The antibody covers a mixed surface on its target, running from exposed strands across neighbouring loops to the start of a helix. Some of it is greasy, and much of the rest is positively charged. The target is a protein listed as Acyl-CoA, from unclassified Bacteroidota, and the sequence used may be only one domain of it. Structures and binding outcomes alike are computed here, not measured.

Target sequence: MLNDRQILFGGNILKWMDEVAYITATRLLKQGVVTISVGNINFIKPFGLGDIIELIGNVTKIGSVKVEVSVMAYRESTETGLKEKAACAKFCFAAVDELNVPKRIDMNKIESQ

Starting design, heavy and light variable domains: VH: EVQLVESGGGLVQPGGSLRLSCAASGFTFSNDAMHWVRQAPGKGLEWVASIFPRFGKTSYADSVKGRFTISADTSKNTAYLQMNSLRAEDTAVYYCAREDFYGFSYWGQGTLVTVSS VL: DIQMTQSPSSLSASVGDRVTITCRASQSIGNELAWYQQKPGKAPKLLIYSASSLYSGVPSRFSGSRSGTDFTLTISSLQPEDFATYYCQQDYGNPLTFGQGTKVEIK

Co-folded model of the target and the binder:
């Protein structure tokens, strides 16, 4: 997963960010989703060997047919202990049923608490 | 900017056919649900059909099932409504609309379909 | 099918008045209701989504609320540009359905 400069390839980070976005969306909706686009991708700082990686997803838009999740990736340097933003992206999902066919989001399944 | 332009309306006899087009620009066509909504003269809005072009998923109002077919050509960023076996009660202005995260945020100008002897 | 019942069918009001339009769903739809404004000869415009959220560019005098299956559109101080027909629409499930509309006229 590291290139010849011992830096994590951006594609690997983006894959993990997509997985976090998927979990964030399905946890909120209690319904399946399928990634339909990824945008606003920014690789701010490289991830190096020994860095701790933290991925945080937040639902930023929710509609009847689609959701958007913003994922921020932070790196924590084992050398300095500094935690800083290192990547971000926005993931757009279509809401689907168990056969991956579009199905409107049932707001009655989303708990208010 | 998002634009939707309907075309293909006109006068047609009962039992006839007509195909409406909705040309889209300014967004990723395949990733949004597209709808046809009609409004009979002096009446309210009625949802007719929808398509999610990426998935090919379609839905129809009961009043048009079996007679109307919604489709999309993603290479042309265009949605279509094929209307067969037209009846007088199908007379309306037909709007296409894009459903995004919020609702039907963008509408075309409408195209008039008149079904009359 | 989910029926949306709007009231009143029409109303007359003066500039500056508070206007309230109601819409009742025939079943629970949560917050999955939108409000549209339509002026003669024009396509509808989205005003409120998710029952109470103001769409971008819509004046803050417009607001939406929900109590159970009853939904309310409020115009806090009616302006000349607000006379139009207003529609509620459920986006909970297919078939998508609109209320019959409320025509707002200036006295």
């Amino acid at each position: 997963m590291l290139n010849d400069r011992q830096i994590l390839f951006g594609g690997n980070i983006l894959k993990w960010m997509d997985e976090v976005a998927y979990i964030t969306a399905t946890r909120l909706l209690k319904q399946g989703v399928v990634t339909i686009s990824v945008g606003n991708i920014n690789f701010i700082k490289p991830f190096g060997l020994g860095d701790i990686i933290e991925l945080i997803g937040n639902v930023t838009k929710i509609g009847s047919v689609k959701v958007e999740v913003s994922v921020m990736a932070y790196r924590e340097s084992t050398e300095t202990g500094l935690k800083e933003k290192a990547a971000c992206a926005k993931f757009c999902f279509a809401a689907v049923d168990e056969l991956n066919v579009p199905k409107r989001i049932d707001m009655n399944k989303i708990e208010s608490q | 900017e998002v634009q939707l332009v309907e075309s293909g309306g006109g006068l047609v006899q009962p039992g006839g056919s007509l195909r409406l087009s909705c040309a889209a620009s300014g967004f990723t066509f395949s990733n949004d649900a597209m709808h046809w909504v009609r409004q009979a003269p002096g009446k309210g809005l009625e949802w007719v059909a929808s398509i999610f072009p990426r998935f090919g998923k379609t839905s129809y109002a009961d009043s048009v099932k079996g007679r109307f077919t919604i489709s999309a050509d993603t290479s042309k960023n265009t949605a279509y409504l094929q209307m067969n076996s037209l009846r007088a009660e199908d007379t309306a202005v037909y709007y296409c609309a894009r459903e995004d995260f919020y609702g039907f945020s963008y509408w075309g100008q409408g195209t008039l379909v008149t079904v009359s002897s | 099918d989910i029926q949306m019942t709007q009231s009143p069918s029409s109303l007359s009001a003066s500039v500056g008045d508070r206007v309230t339009i109601t819409c009742r769903a025939s079943q629970s739809i949560g917050n999955e209701l939108a409000w549209y404004q339509q002026k003669p000869g024009k396509a509808p415009k989205l005003l409120i989504y998710s029952a109470s959220s103001l769409y971008s560019g819509v004046p803050s005098r417009f607001s939406g609320s929900r109590s159970g299956t009853d939904f309310t559109l409020t115009i806090s101080s009616l302006q000349p540009e607000d006379f139009a027909t207003y529609y509620c629409q459920q986006d909970y499930g297919n078939p998508l359905t609109f209320g019959q509309g409320t025509k707002v006229e200036i006295k």

Residues are numbered sequentially along each chain, so antibody numbers may differ from the usual schemes.

In the starting model, heavy-chain Phe52 and Phe55 sit on a greasy patch that includes the target's Ala94 and Pro102. Heavy-chain Phe101 lies over the target's Lys61, Lys66, Val67, Glu68 and Cys92. Heavy-chain Asp32 forms a salt bridge with the target's Lys66, and heavy-chain Glu99 forms one with the target's Arg104. The light chain covers the loop and helix side, around the target's Ser64, Asp106 and Met107. Each candidate below is compared with the incumbent, the best design so far.

### Heavy-chain Phe55 and light-chain Gly93

This candidate carries methionine in place of heavy-chain Phe55 and glutamine in place of light-chain Gly93. It is expected to be a weaker binder, and the starting design stays the incumbent. Phe55 lies against the target's Val34, Ile36, Ala94 and Pro102; Met55 keeps Val34 and Pro102, adds Val96, and loses the other two. Heavy-chain Asn31 also loses its hydrogen bond to the backbone of Ile36. Position 93 stays at the margin of Arg104 either way. The likely reason is the loss of a broad aromatic ring from a greasy patch, though the two replacements are not separated.

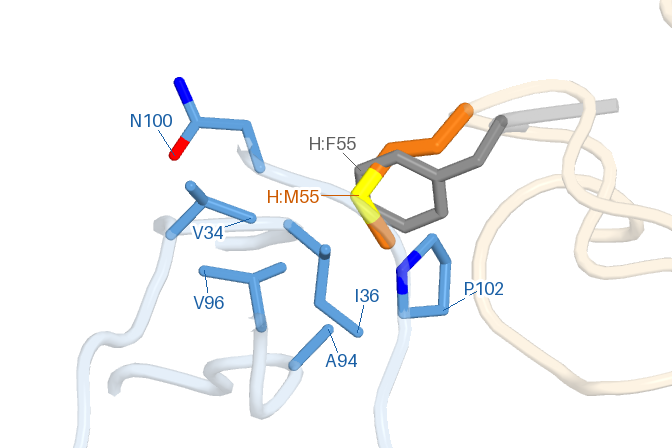
Methionine in place of heavy-chain Phe55, with the old side chain in gray, the new one in orange and the target's Val34, Ile36, Ala94, Val96, Asn100 and Pro102 in blue. Throughout, dashed lines are the polar contacts of just the one model drawn; the discussion ignores those that don't recur across predictions.

### Heavy-chain Lys57 and light-chain Tyr92

The replacements are arginine in place of heavy-chain Lys57 and isoleucine in place of light-chain Tyr92. Predicted affinity is much lower, so the incumbent stays. In the incumbent, Lys57 lies along the target's Val101 and Pro102, while Tyr92 rests on Asp106. The candidate's model gives no placement reliable enough to read new contacts from. Arginine even keeps lysine's positive charge, so the contacts do not explain the size of the drop, or which replacement causes it.

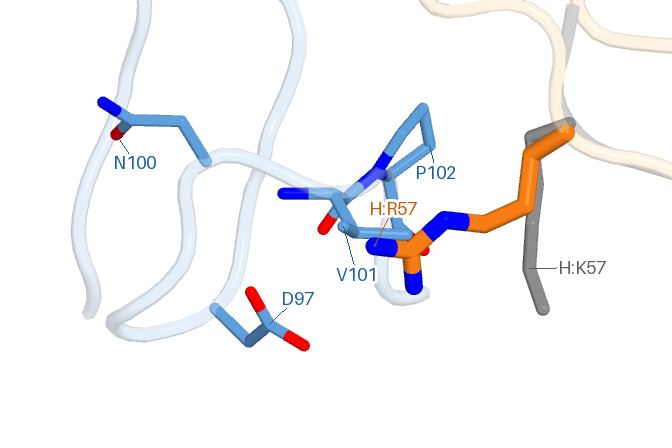
Arginine in place of heavy-chain Lys57, laid onto the earlier design's pose, near the target's Asp97, Asn100, Val101 and Pro102.

### Heavy-chain Phe55 and Phe101

Here leucine stands in place of heavy-chain Phe55 and lysine in place of heavy-chain Phe101. The pair is predicted to weaken binding severely, and the incumbent is kept. Both phenylalanines cover greasy parts of the target, and Phe101 also lies against Lys61 and Lys66. No trustworthy pose emerges for the candidate. A plausible reason is that both aromatic rings are lost at once, with a positive charge arriving beside the target's own lysines.

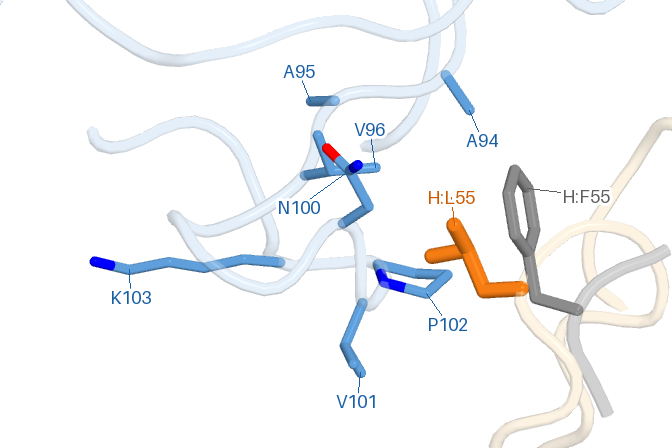
Leucine in place of heavy-chain Phe55, laid onto the earlier design's pose, near the target's Ala94, Ala95, Val96, Asn100, Val101, Pro102 and Lys103.

### Heavy-chain Lys57 and light-chain Gly93

This candidate combines leucine in place of heavy-chain Lys57 with tryptophan in place of light-chain Gly93. Predicted binding is greatly reduced, and the incumbent is unchanged. Lys57 covers the target's Val101 and Pro102, whereas Gly93 only just reaches Arg104. The new model is too uncertain to show what replaces these contacts. Tryptophan is far bulkier than glycine and may not fit, but the leucine could equally be at fault.

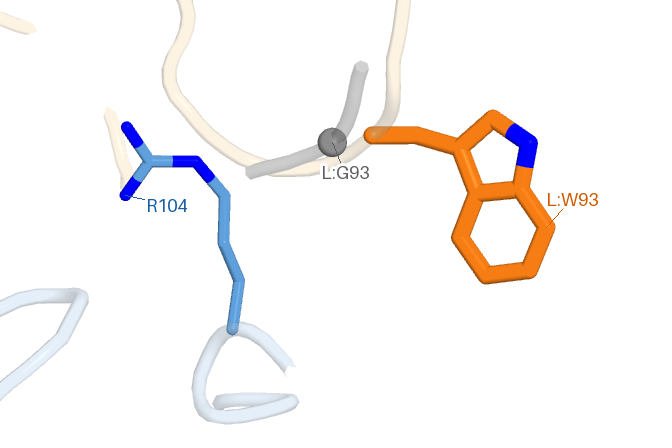
Tryptophan in place of light-chain Gly93, laid onto the earlier design's pose, near the target's Arg104.

### Heavy-chain Ala33

The only replacement is glutamate in place of heavy-chain Ala33. This candidate is expected to be a stronger binder and becomes the new incumbent. Ala33 has no steady contact with the target; Glu33 forms a salt bridge with the target's Arg104. Heavy-chain Glu99 keeps its own salt bridge to that arginine but no longer rests on Val65. The gain probably comes from placing a second negative charge beside Arg104.

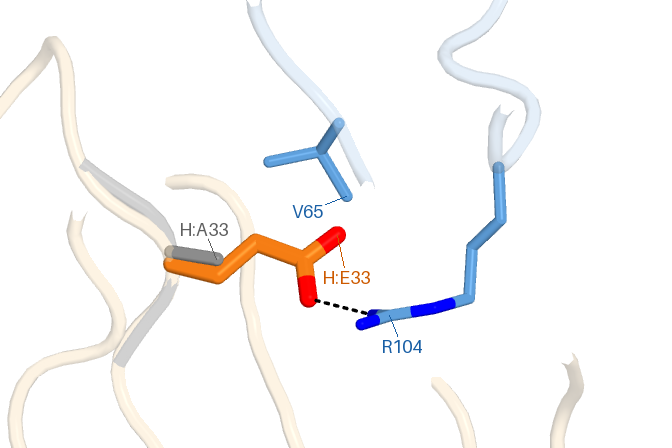
Glutamate in place of heavy-chain Ala33, near the target's Val65 and Arg104.

### Heavy-chain Phe52 and Tyr102

Glutamate goes in place of heavy-chain Phe52, and asparagine in place of heavy-chain Tyr102. Predicted affinity falls far below the incumbent's, so neither is kept. Phe52 covers the target's Ala94 and Pro102, but Glu52 holds only Pro102. Heavy-chain Phe55 also loses Ala94, and heavy-chain Asn31 loses its contacts with Ile36. Glu99 regains Val65. Tyr102, at the margin of Lys61, gives way to an asparagine with no steady contact. A charged side chain probably suits this greasy patch poorly.

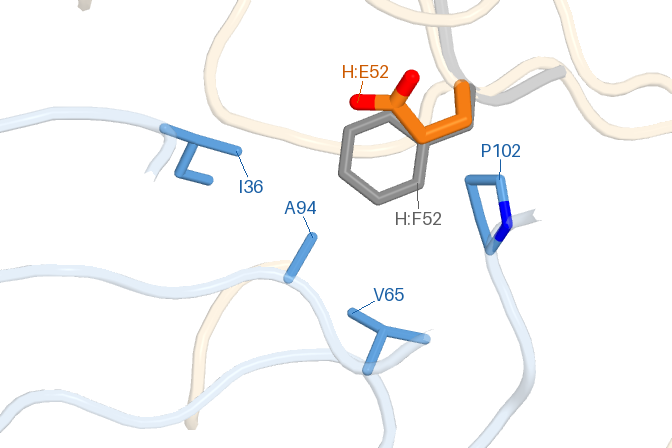
Glutamate in place of heavy-chain Phe52, near the target's Ile36, Val65, Ala94 and Pro102.

### Heavy-chain Met34 and light-chain Asn94

With isoleucine in place of heavy-chain Met34 and tyrosine in place of light-chain Asn94, the candidate is predicted to strengthen binding. It becomes the incumbent, and both replacements carry forward. Position 34 has no steady target contact before or after. Asn94 hardly meets the target's Arg104, while Tyr94 rests on it and hydrogen-bonds to it. Elsewhere, heavy-chain Lys57 loses a hydrogen bond to the backbone of Pro102, and light-chain Asp91 no longer lies against Ser64. Tyrosine's ring and hydroxyl plausibly suit Arg104, but the isoleucine's share is unknown.

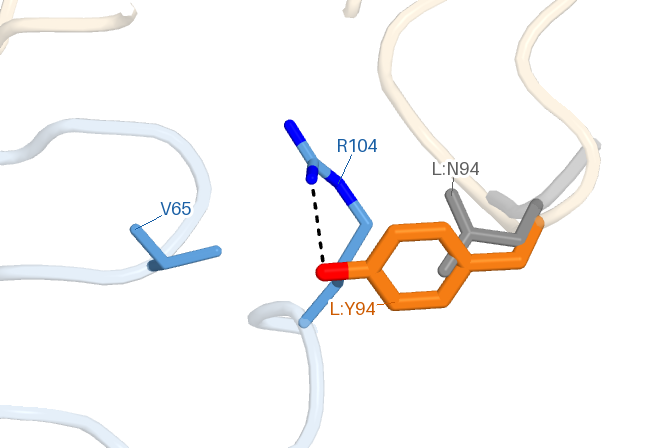
Tyrosine in place of light-chain Asn94, near the target's Val65 and Arg104.

### Heavy-chain Phe101 and light-chain Asp91

The replacements are valine in place of heavy-chain Phe101 and arginine in place of light-chain Asp91. Predicted binding is reduced, and the incumbent stands. Val101 still touches the target's Lys61 and Lys66 but loses Val67, Glu68 and Cys92. Arg91 keeps the hydrogen bonds to Ser64 and Arg104, yet puts a positive charge near Arg104. New contacts from heavy-chain Asn31 and Tyr102 and light-chain Glu32 do not rescue the prediction. Valine's smaller size is one likely reason; like charges may be another.

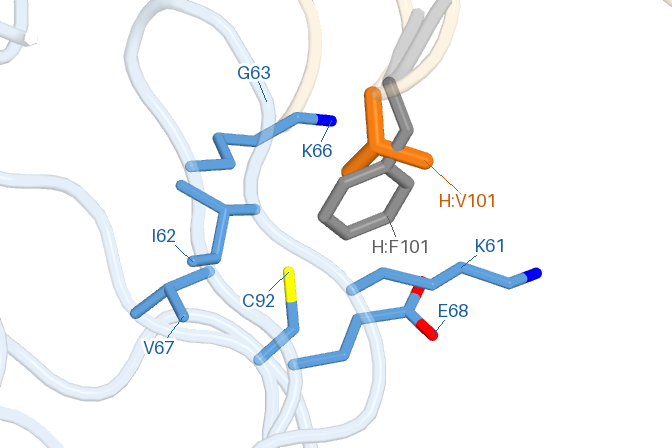
Valine in place of heavy-chain Phe101, near the target's Lys61, Ile62, Gly63, Lys66, Val67, Glu68 and Cys92.

### Heavy-chain Lys57 and Phe101

Asparagine takes the place of heavy-chain Lys57, and glutamate the place of heavy-chain Phe101. The candidate is expected to be a much weaker binder, leaving the incumbent in place. Asn57 still covers the target's Val101 and Pro102. Glu101 gains a salt bridge with Lys61 but gives up Lys66, Val67, Glu68 and Cys92. Asn31 in the heavy chain adds a backbone hydrogen bond to Lys66. It seems that one new charge pair does not make up for the lost aromatic surface, though the asparagine may contribute.

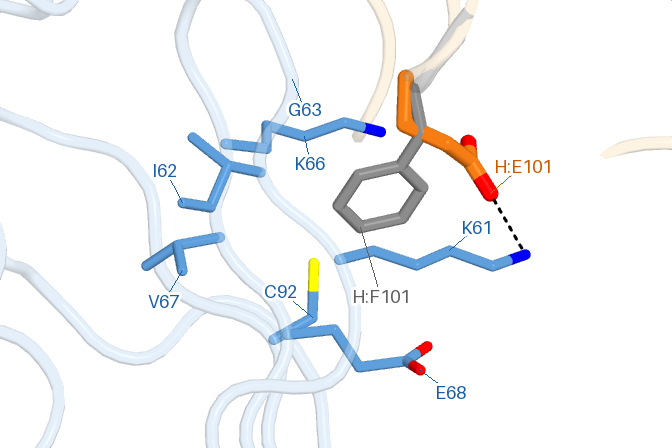
Glutamate in place of heavy-chain Phe101, near the target's Lys61, Ile62, Gly63, Lys66, Val67, Glu68 and Cys92.

### Heavy-chain Ser30 and light-chain Asp91

This candidate has aspartate in place of heavy-chain Ser30 and leucine in place of light-chain Asp91. Predicted affinity is higher, and it becomes the incumbent with both replacements. Position 30 makes no steady target contact before or after. Leu91 loses the side-chain hydrogen bond to the target's Ser64 but keeps the backbone one to Arg104. Light-chain Tyr92 now also rests on Asn108. These modest changes do not clearly explain the improvement, nor show which replacement brings it.

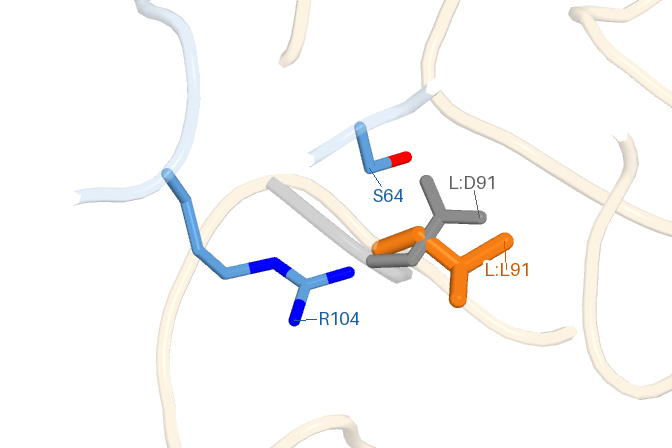
Leucine in place of light-chain Asp91, near the target's Ser64 and Arg104.

### Heavy-chain Asp32

Tyrosine in place of heavy-chain Asp32 is the sole replacement. It is predicted to weaken binding, so the incumbent remains. Asp32 forms a salt bridge with the target's Lys66, which Tyr32 hardly meets. Heavy-chain Phe52 gains Val65 and heavy-chain Phe101 gains Ile62, while light-chain Tyr92 loses its packing against Asn108. The simplest reading is that Lys66 misses its negatively charged partner.

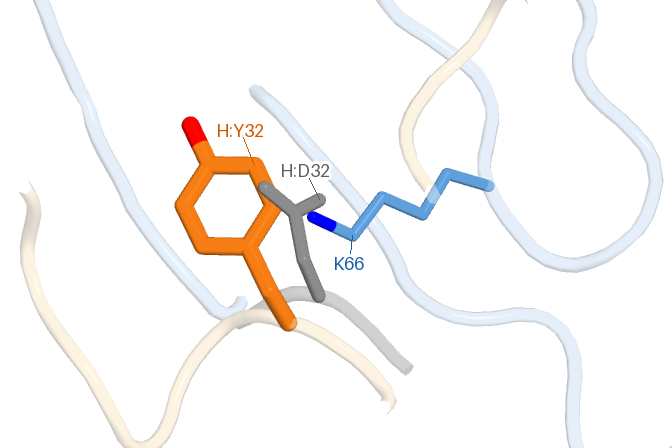
Tyrosine in place of heavy-chain Asp32, near the target's Lys66.

### Light-chain Tyr92 to leucine

Leucine in place of light-chain Tyr92 leaves predicted binding about the same, and the incumbent is retained. Tyr92 rests on the target's Asp106 and Asn108 and hydrogen-bonds to both; Leu92 rests only on Asp106. Backbone hydrogen bonds from light-chain Ser28 and Gly30 to Asn108 also disappear, as does light-chain Glu32's packing on Met107. The contacts do not show why these losses cost so little.

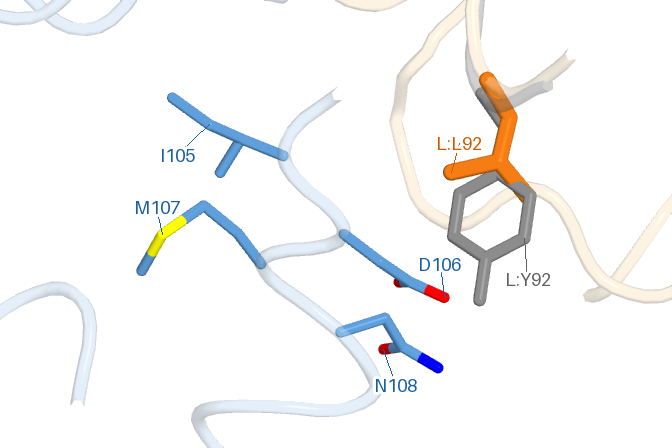
Leucine in place of light-chain Tyr92, near the target's Ile105, Asp106, Met107 and Asn108.

### Heavy-chain Asn31 and light-chain Tyr92

Here tyrosine replaces heavy-chain Asn31 and lysine replaces light-chain Tyr92. The candidate is expected to be a weaker binder than the incumbent, which stays. Tyr31 lies on the target's Ile36 and Ser37 but loses Asn31's hydrogen bonds to the backbone of Ile36 and to Lys66. Heavy-chain Arg54 loses its contacts with Ile36 too. Lys92 gains a salt bridge with Asp106 but gives up Asn108. The larger tyrosine may disturb the contacts around Ile36, though the lysine's effect cannot be separated.

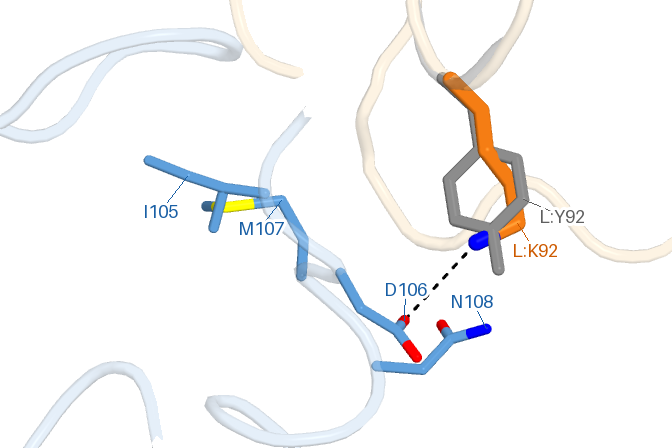
Lysine in place of light-chain Tyr92, near the target's Ile105, Asp106, Met107 and Asn108.

### Heavy-chain Glu99 and Phe101

The replacements are phenylalanine in place of heavy-chain Glu99 and threonine in place of heavy-chain Phe101. Predicted binding is reduced by a wide margin, and the incumbent holds. Glu99 forms a salt bridge with the target's Arg104, and Phe101 covers the surface from Lys61 to Cys92. The candidate has no dependable pose. Losing a negative charge and an aromatic ring together is a likely reason, with the balance between them unknown.

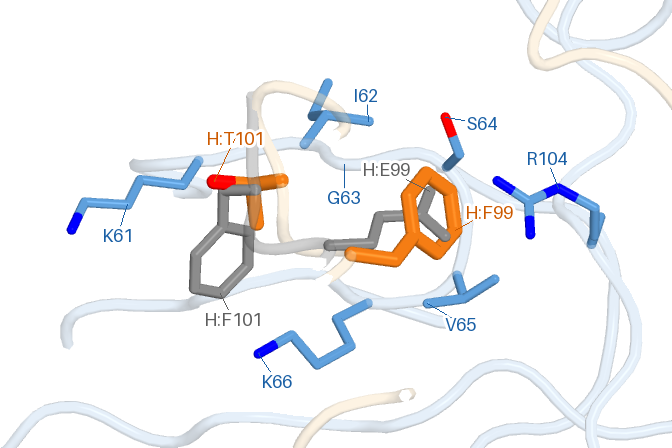
Phenylalanine in place of heavy-chain Glu99 and threonine in place of heavy-chain Phe101, laid onto the earlier design's pose, near the target's Lys61, Ile62, Gly63, Ser64, Val65, Lys66 and Arg104.

### Heavy-chain Tyr102

With glutamine in place of heavy-chain Tyr102, predicted affinity is essentially unchanged, and the incumbent is kept. Tyr102 only skirts the target's Lys61, and Gln102 makes no steady contact. There is probably little here to lose.

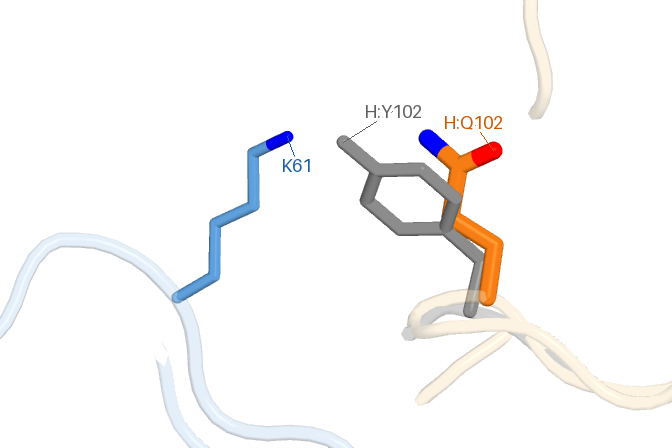
Glutamine in place of heavy-chain Tyr102, near the target's Lys61.

### Light-chain Ser28

Glycine in place of light-chain Ser28 makes no real difference to predicted binding, so the incumbent stays. Ser28 hydrogen-bonds to the target's Asn108 through both its backbone and its side chain. Gly28 keeps the backbone bond, which may be enough.

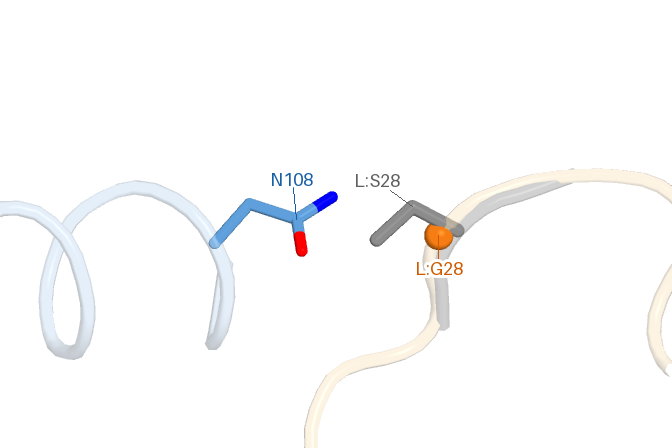
Glycine in place of light-chain Ser28, near the target's Asn108.

### Light-chain Tyr92 to phenylalanine

Phenylalanine in place of light-chain Tyr92 is predicted to bind about as well as the incumbent, which is retained. Phe92 still rests on the target's Asp106 and Asn108 but, lacking the hydroxyl, loses the hydrogen bonds to them. Light-chain Gly30 also loses its backbone bond to Asn108. The hydroxyl appears to add little.

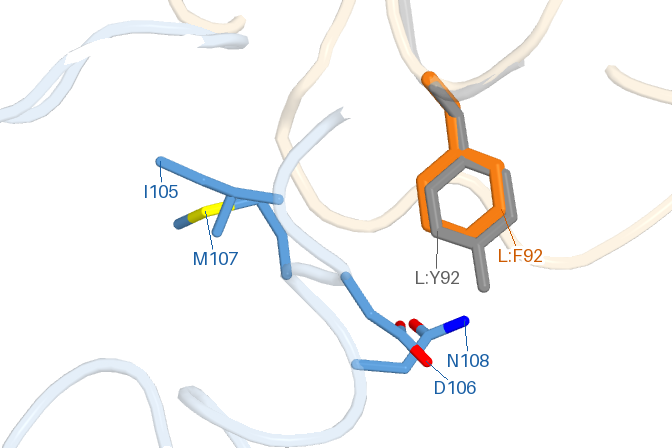
Phenylalanine in place of light-chain Tyr92, near the target's Ile105, Asp106, Met107 and Asn108.

### The overall best design

The best design is the candidate that introduced heavy-chain Asp30 and light-chain Leu91. It also carries heavy-chain Glu33 and Ile34 and light-chain Tyr94, and is predicted to bind far more strongly than the starting design.

Final design, heavy and light variable domains: VH: EVQLVESGGGLVQPGGSLRLSCAASGFTFDNDEIHWVRQAPGKGLEWVASIFPRFGKTSYADSVKGRFTISADTSKNTAYLQMNSLRAEDTAVYYCAREDFYGFSYWGQGTLVTVSS VL: DIQMTQSPSSLSASVGDRVTITCRASQSIGNELAWYQQKPGKAPKLLIYSASSLYSGVPSRFSGSRSGTDFTLTISSLQPEDFATYYCQQLYGYPLTFGQGTKVEIK

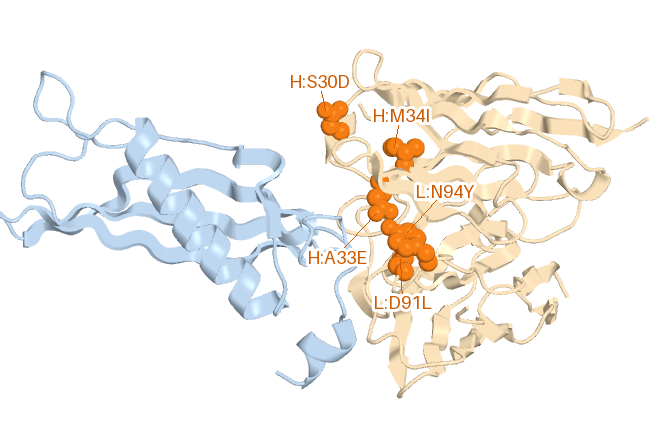
The whole final complex, with the target in pale blue, the binder in pale orange and the side chains that differ from the start as orange spheres.

### What this target wants from a binder

The predictions favor negative charge facing the target's basic residues. Heavy-chain Asp32 suits Lys66, and Glu33 suits Arg104; both effects are seen in single replacements. Heavy-chain Glu99 also pairs with Arg104, but was replaced only alongside Phe101. Light-chain Tyr94 looks like a good neighbour for Arg104, although it arrived with Ile34.

They also favor aromatic side chains at heavy-chain positions 52, 55 and 101. Every replacement tried there is predicted to do worse, but always as part of a pair, so the cost of each is uncertain. Heavy-chain Asn31 and Lys57 are best left alone for the same reason, with the same doubt.

Light-chain position 92 accepts tyrosine, phenylalanine or leucine, and heavy-chain Tyr102 and light-chain Ser28 also tolerate single replacements. Leucine at light-chain 91 is worth keeping, though its benefit is not separated from that of heavy-chain Asp30.

Best avoided are a charged side chain on the greasy patch around Ala94 and Pro102, added positive charge near Lys61, Lys66 or Arg104, and the loss of the aromatic ring at heavy-chain 101, even in exchange for a salt bridge.